A binder for this site on a carrier domain-containing protein from Acinetobacter has to handle mixed chemistry. Methionine, phenylalanine and valine side chains lie beside a serine and a negatively charged aspartate. Covering nonpolar surface is generally favorable, whereas taking water away from polar groups has a cost.

Target sequence: MSHTALTLDGLRQTIANQLGIDASEIQNDDNLFMLGLDSVSLMTLVGQWREQGISVEFQDLVEEPTLEDWQLRLKLSPV

The starting design is a helical minibinder of 68 residues: SRRARRHRELTGELKQAYEDNKGHFKSAAAEKLFKHALAAFENNAHKLSIDEQEQAAAYMFRLVKKLT

Here is the predicted structure of the unmutated complex.
């Protein structure tokens, strides 16, 4: 069983890749769109997570755009 | 197509939002951040459904308010 892509570290690495920065530059409470995350990239991630069976809403993620909030939402939205 | 037309319309509205706020960004870095996000929408949002484009654009309109 290897569904570790939704760990906090895995999420951090995914976002770091989207931003083109090192994962260590992202704090758990950083506002991700202030770091440069764009809405098309986020919508693409939402679609990819849905393909993995993880149901989240784009509108919910943008209300608190932090790794710590998203980790919670992605863990709390099993399908 | 309707999707391509909506993408062009939303991109135009976002470009207008940039022009309306030019000179009012909190910093040069804030302006650069919005311009990069706008370019990403212009170049890539055509890949999204109309509903997804609307949601992504709504986020961009909220972003400009946070940056100004």
């Amino acid at each position: 069983m290897s569904h570790t892509a939704l760990t906090l570290d895995g999420l951090r690495q995914t976002i770091a890749n989207q931003l083109g920065i090192d994962a260590s530059e992202i704090q758990n409470d950083d506002n991700l769109f202030m770091l440069g995350l764009d809405s098309v990239s986020l919508m693409t991630l939402v679609g990819q997570w849905r393909e993995q069976g993880i149901s989240v809403e784009f509108q919910d993620l943008v209300e608190e755009p932090t790794l710590e909030d998203w980790q919670l939402r992605l863990k709390l939205s099993p399908v | 197509s309707r999707r391509a037309r909506r993408h062009r319309e939303l991109t135009g509205e976002l470009k207008q939002a940039y022009e309306d706020n030019k000179g009012h960004f909190k910093s040069a870095a804030a302006e650069k951040l919005f311009k990069h996000a706008l370019a990403a929408f212009e170049n890539n949002a055509h890949k999204l459904s109309i509903d997804e484009q609307e949601q992504a654009a709504a986020y961009m309109f909220r972003l400009v308010k946070k940056l100004t």

None of these binders has been made or assayed, so all structures and binding effects are predictions. Each round makes one change to the binder and compares the result with the incumbent, the best design so far.

## Round 1: p.Tyr59Phe

In helix 3, p.Tyr59Phe brings a predicted gain and is carried forward. Either ring lies against target Phe33, Ser39, Phe58 and Val62. With the partners unchanged, the likely benefit is that a hydroxyl no longer has to shed water in a mostly nonpolar patch.

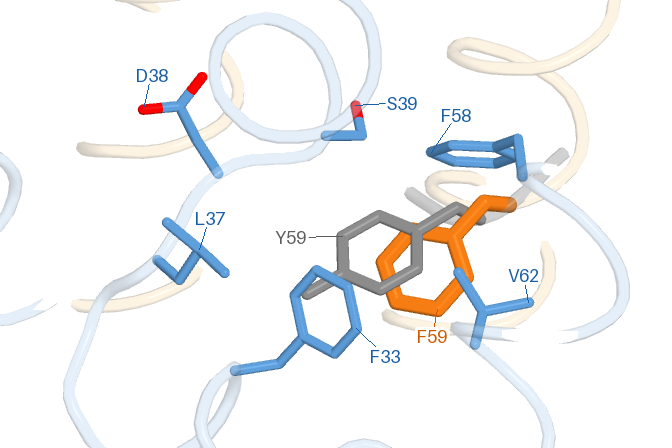
The p.Tyr59Phe change, with the old side chain gray, the new one orange, and target residues including Phe33, Ser39, Phe58 and Val62 blue. The close-ups each come from a single predicted structure, whose polar contacts are dashed; the text follows the consensus of the predictions, so the two can differ.

## Round 2: p.Ala45Gly

With p.Ala45Gly in helix 2, the design is predicted to bind more weakly, and the incumbent stays. Both residues only graze target Val40, so contacts do not explain the loss. Glycine's flexibility may make the helix less stable.

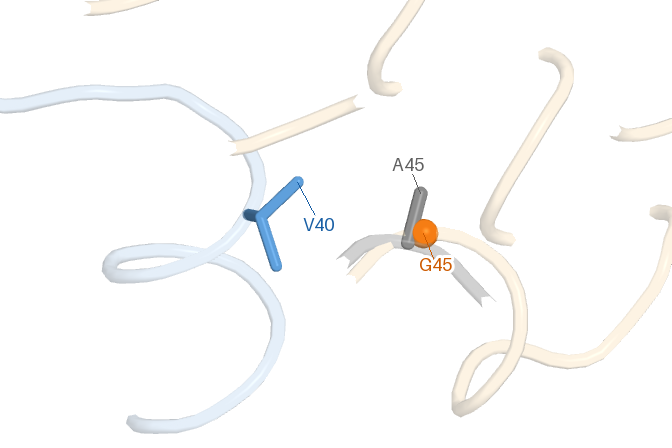
The p.Ala45Gly change beside target Val40.

## Round 3: p.Ala40Trp

A large predicted loss follows p.Ala40Trp in helix 2. The alanine rests against target Asp38, while the tryptophan variant cannot be placed reliably on the target. There is probably too little room for an indole where the surfaces meet so closely.

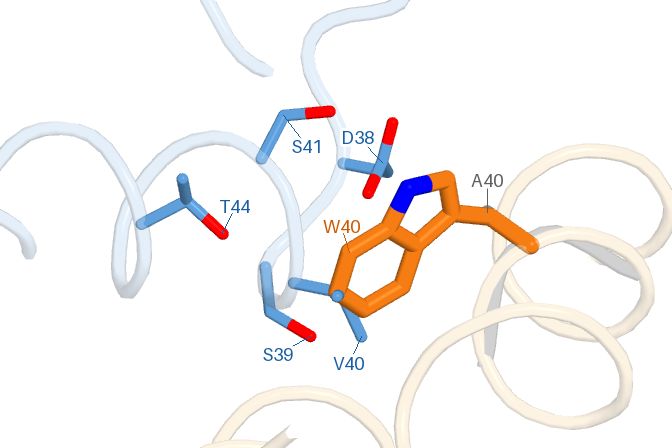
The p.Ala40Trp variant laid onto the incumbent's pose, near target Asp38, Ser39 and Val40.

## Round 4: p.Asn44Leu

The helix 2 change p.Asn44Leu is predicted to be very harmful. Asparagine only brushes target Val40, yet leucine leaves the binding arrangement uncertain. So light a contact cannot explain the result, though this peripheral position may prefer a small polar residue.

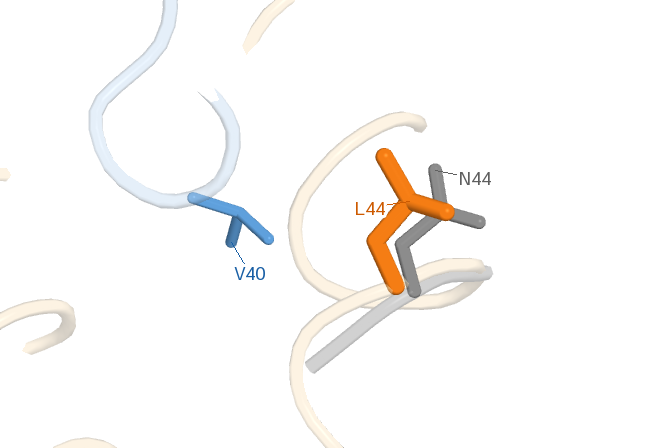
The p.Asn44Leu variant superimposed on the incumbent's pose, beside target Val40.

## Round 5: p.Gln55Trp

Introducing p.Gln55Trp in helix 3 is predicted to destabilize the complex greatly. Glutamine lies against target Met43, and with tryptophan no dependable model of the complex emerges. Aromatic rings often suit methionine, but this one may be too bulky for the space.

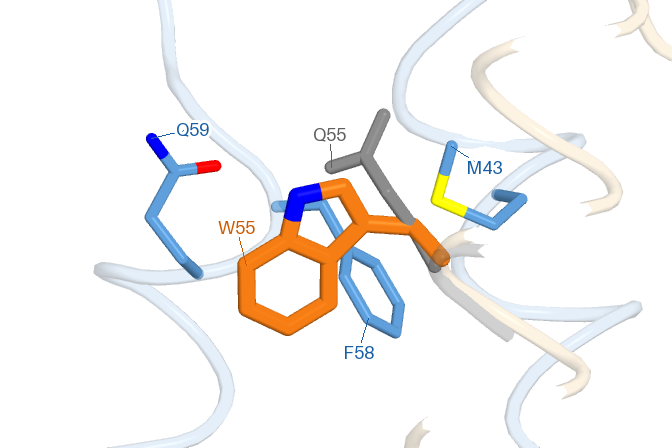
The p.Gln55Trp change with target Met43, Phe58 and Gln59.

## Round 6: p.Gln55Asn

At the same position, p.Gln55Asn is expected to give a much weaker binder. Its placement is unresolved, so the fate of the contact with target Met43 is unknown. Asparagine keeps the amide but is a carbon shorter, which, taken with tryptophan, suggests that glutamine's reach and slim shape both matter.

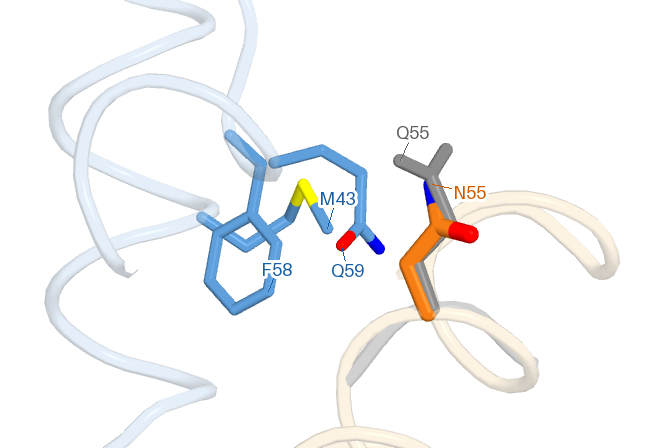
The p.Gln55Asn variant overlaid on the incumbent's pose, with target Met43, Phe58 and Gln59.

## Round 7: p.Leu48Ser

In the loop between helices 2 and 3, p.Leu48Ser produces a large predicted loss. Leucine nestles against target Val40 and Met43, whereas the serine variant has no well-defined position on the target. A short polar side chain presumably cannot cover this nonpolar surface.

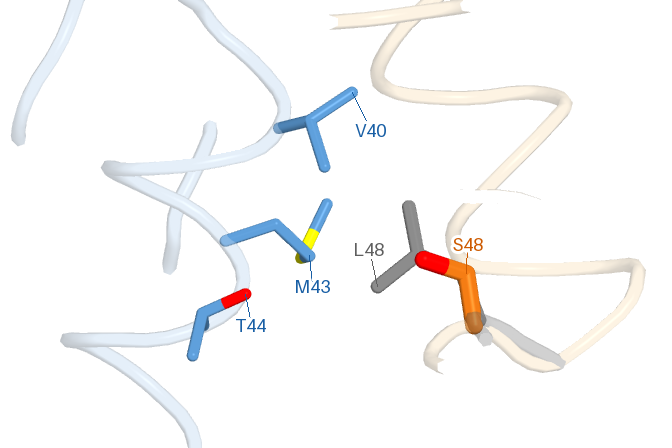
The p.Leu48Ser variant laid onto the incumbent's pose, near target Val40, Met43 and Thr44.

## Round 8: p.Ala45Thr

The p.Ala45Thr variant is predicted to bind far more weakly. Alanine's glancing contact with target Val40 gives way to a complex too uncertain to interpret. Threonine, branched next to the backbone, is like glycine a poorer helix former than alanine, which could account for both results.

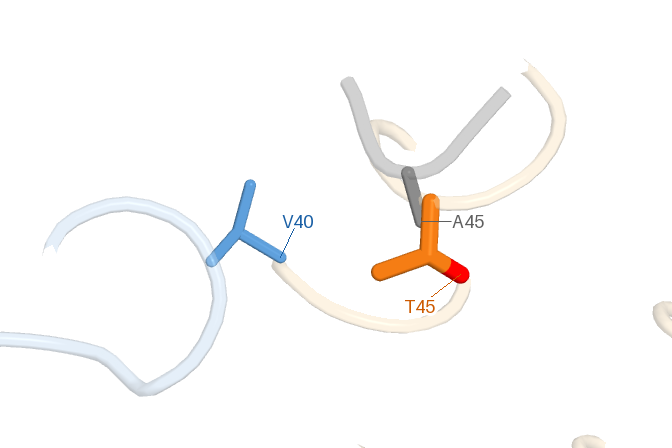
The p.Ala45Thr change next to target Val40.

## Round 9: p.Glu52Met

Early in helix 3, p.Glu52Met is predicted to be strongly harmful. Glutamate sits against target Met43, and the methionine variant finds no convincing binding arrangement. Glutamate may suit this spot because its carbon chain can meet the target while its charged tip stays in water.

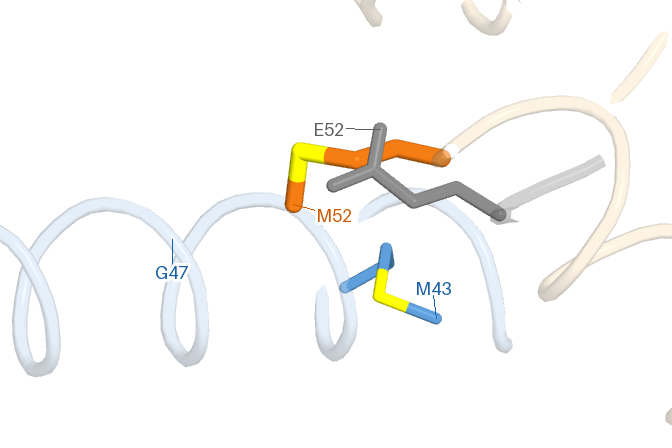
The p.Glu52Met change with target Met43 and Gly47.

## Round 10: p.Leu33Val

In helix 2, p.Leu33Val is predicted to be harmless, but offers no clear advantage and is not kept. Valine preserves leucine's contact with target Met34. Elsewhere, binder His36 gains contact with target Gly36, while the binder's Ala56 backbone loses its hydrogen bond to target Ser39 and binder Leu67 leaves target Met34. These shifts may roughly cancel.

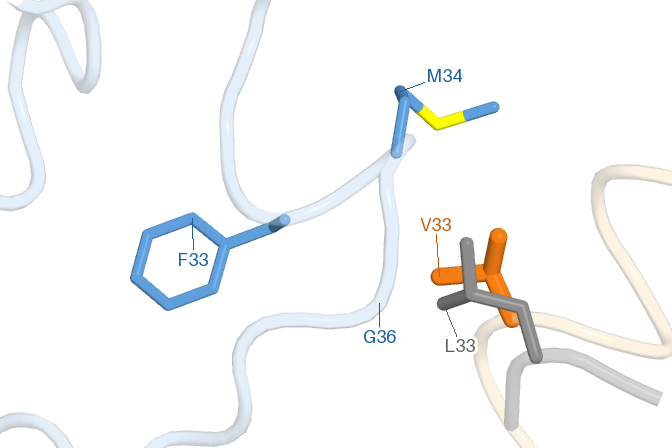
The p.Leu33Val change near target Phe33, Met34 and Gly36.

## Round 11: p.Leu33Phe

The design with p.Leu33Phe is expected to be a far weaker binder. Where leucine meets target Met34, phenylalanine yields no trustworthy fit. Since valine is tolerated, the size or rigidity of the ring is a plausible cause.

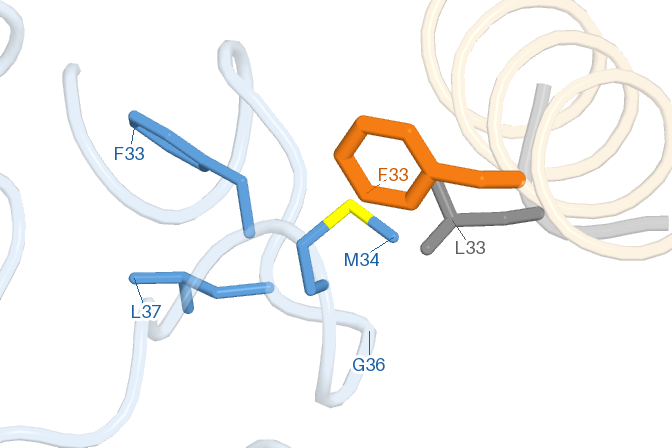
The p.Leu33Phe change among target Phe33, Met34, Gly36 and Leu37.

## Round 12: p.Asn44Tyr

For p.Asn44Tyr, the predicted loss is large. Asparagine lies at the fringe of target Val40, and the tyrosine variant's contacts cannot be established. Leucine and tyrosine are both bulkier and more hydrophobic than asparagine, but which property matters remains unclear.

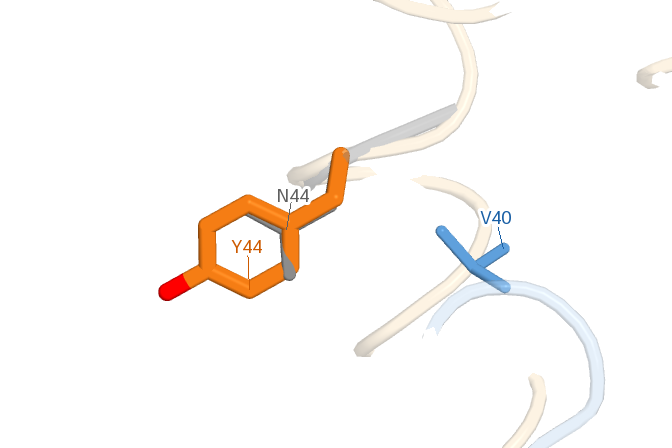
The p.Asn44Tyr variant overlaid on the incumbent's pose, beside target Val40.

## Round 13: p.Leu33Lys

The change p.Leu33Lys is predicted to destabilize the complex severely. With lysine replacing the leucine that touches target Met34, the binder's orientation becomes doubtful. A long, charged side chain is probably a poor partner for that nonpolar residue.

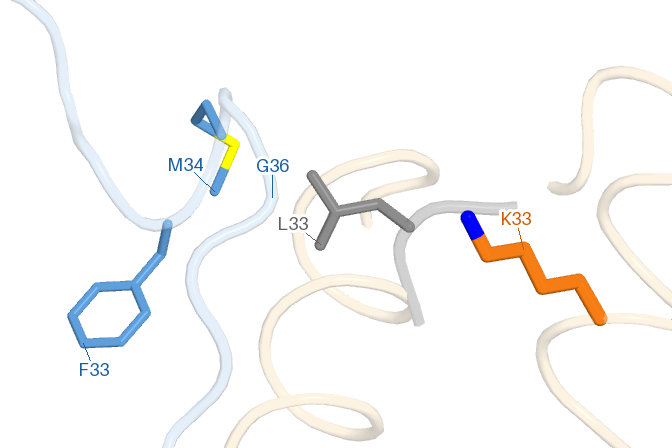
The p.Leu33Lys variant laid onto the incumbent's pose, near target Phe33, Met34 and Gly36.

## Round 14: p.Leu33Arg

With p.Leu33Arg, the design is predicted to bind much more weakly. Again there is no reliable structure to compare with leucine's contact on target Met34. The variants so far suggest that this position prefers a compact aliphatic side chain.

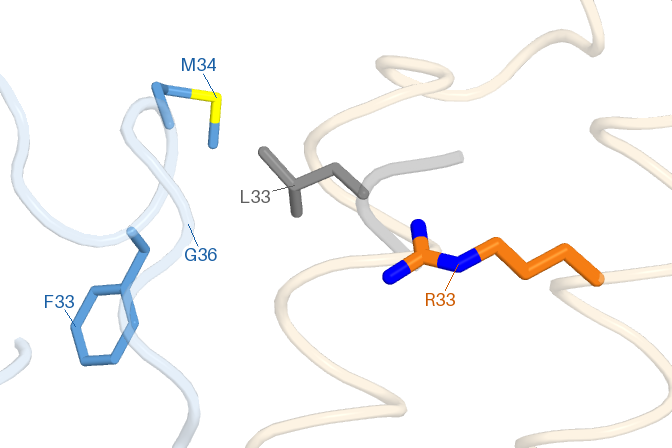
The p.Leu33Arg variant superimposed on the incumbent's pose, with target Phe33, Met34 and Gly36.

## Round 15: p.Ala37Glu

In helix 2, p.Ala37Glu gives a large predicted gain and joins p.Tyr59Phe in the incumbent. Alanine scarcely reaches target Asp38. Glutamate extends along target Asp38 and Ser39, hydrogen bonding to both the backbone and the side chain of that serine.

An acid beside an aspartate might seem unfavorable, but a carboxylate is a good acceptor for a backbone NH and a hydroxyl. These bonds apparently outweigh any repulsion, as well as the losses elsewhere: binder Ala56 gives up its packing and backbone hydrogen bond with target Ser39, and binder Leu67 loses contact with target Met34.

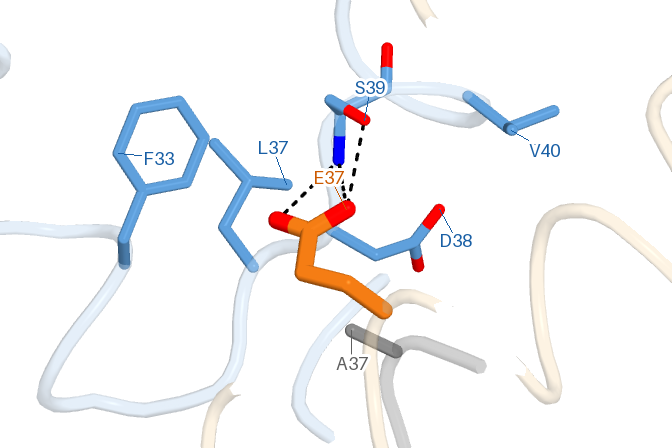
The p.Ala37Glu change with target Leu37, Asp38, Ser39 and Val40.

## Round 16: p.Glu52Thr

Made on the new incumbent, p.Glu52Thr is predicted to be very harmful. Threonine still touches target Met43, and binder Ala56 now does too. However, binder Leu48 loses target Val40 and Met43, and binder Phe59 loses target Phe33. As with methionine, removing the glutamate may disturb how the binder sits, here at the expense of its nonpolar contacts.

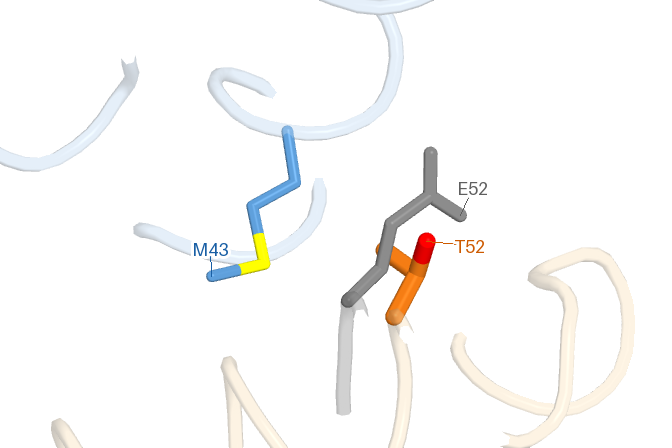
The p.Glu52Thr change beside target Met43.

## Round 17: p.Leu33Lys

Repeated with binder Glu37 present, p.Leu33Lys is a predicted loss and is not adopted. In this incumbent, leucine only skims target Phe33 and Met34. Lysine leans on target Phe33 and hydrogen bonds to the backbones of target Phe33 and Leu37, but binder His36 loses its bond to the backbone of target Gly36. The new bonds may not repay that loss and the cost of taking a charge out of water.

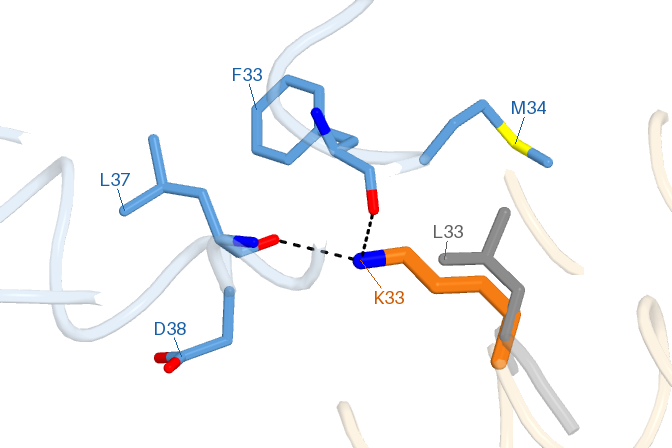
The p.Leu33Lys change among target Phe33, Met34, Leu37 and Asp38.

## Round 18: p.Leu48Lys

The loop change p.Leu48Lys is expected to make a much weaker binder. Leucine covers target Val40 and Met43, while the lysine variant cannot be positioned with any certainty. Together with serine, this points to a need for nonpolar bulk.

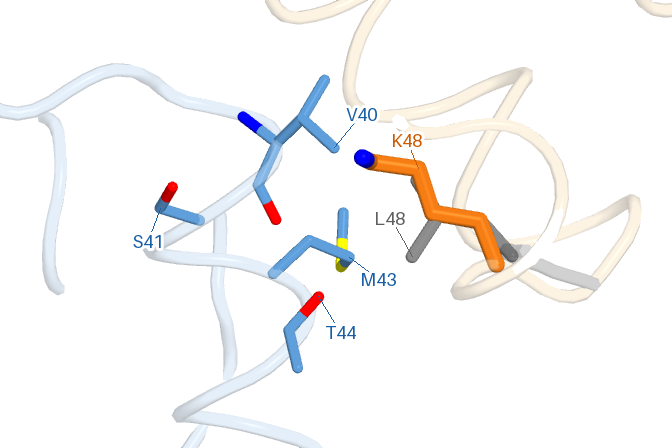
The p.Leu48Lys variant overlaid on the incumbent's pose, near target Val40, Ser41, Met43 and Thr44.

## Round 19: p.Arg62Lys

In helix 3, p.Arg62Lys is predicted to be neutral, and the incumbent stands. The arginine forms a salt bridge with target Glu63 in the starting design, but in the incumbent it merely grazes target Val62. Lysine makes no persistent target contact, so little seems to be at stake.

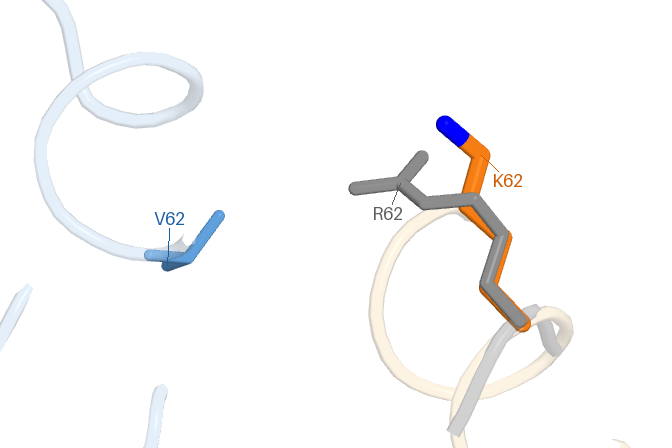
The p.Arg62Lys change near target Val62.

## What the predictions favor

The best design overall carries p.Ala37Glu and p.Tyr59Phe: SRRARRHRELTGELKQAYEDNKGHFKSAAAEKLFKHELAAFENNAHKLSIDEQEQAAAFMFRLVKKLT

It is predicted to bind far more tightly than the start, and its interface is modelled with confidence.

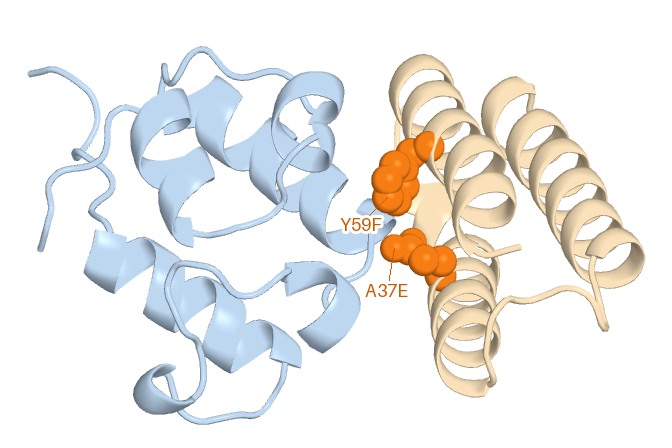
The whole final complex, with the target pale blue, the binder pale orange, and the side chains from p.Ala37Glu and p.Tyr59Phe as orange spheres.

For the target's polar stretch, the predictions favor hydrogen-bonding partners on helix 2. Binder Glu37 engages target Ser39, and binder His36, never varied, bonds to the backbone of target Gly36. Beside them, the binder's small Ala40 fits against target Asp38.

For the nonpolar surface, they favor a ring without a hydroxyl at binder position 59, facing target Phe33, Phe58 and Val62, and leucine at position 48, over target Val40 and Met43. Binder Glu52 and Gln55 also meet that methionine, and their slim, polar-tipped side chains fare better than every replacement tried.

On the binder's periphery, they favor leucine at position 33 (valine is comparable where tried, without Glu37), asparagine at 44 and alanine at 45, while 62 accepts arginine or lysine. They argue against tryptophan at 40 or 55, larger hydrophobic residues at 44, poor helix formers at 45, shorter side chains at 52 or 55, a ring or positive charge at 33, and polar residues at 48.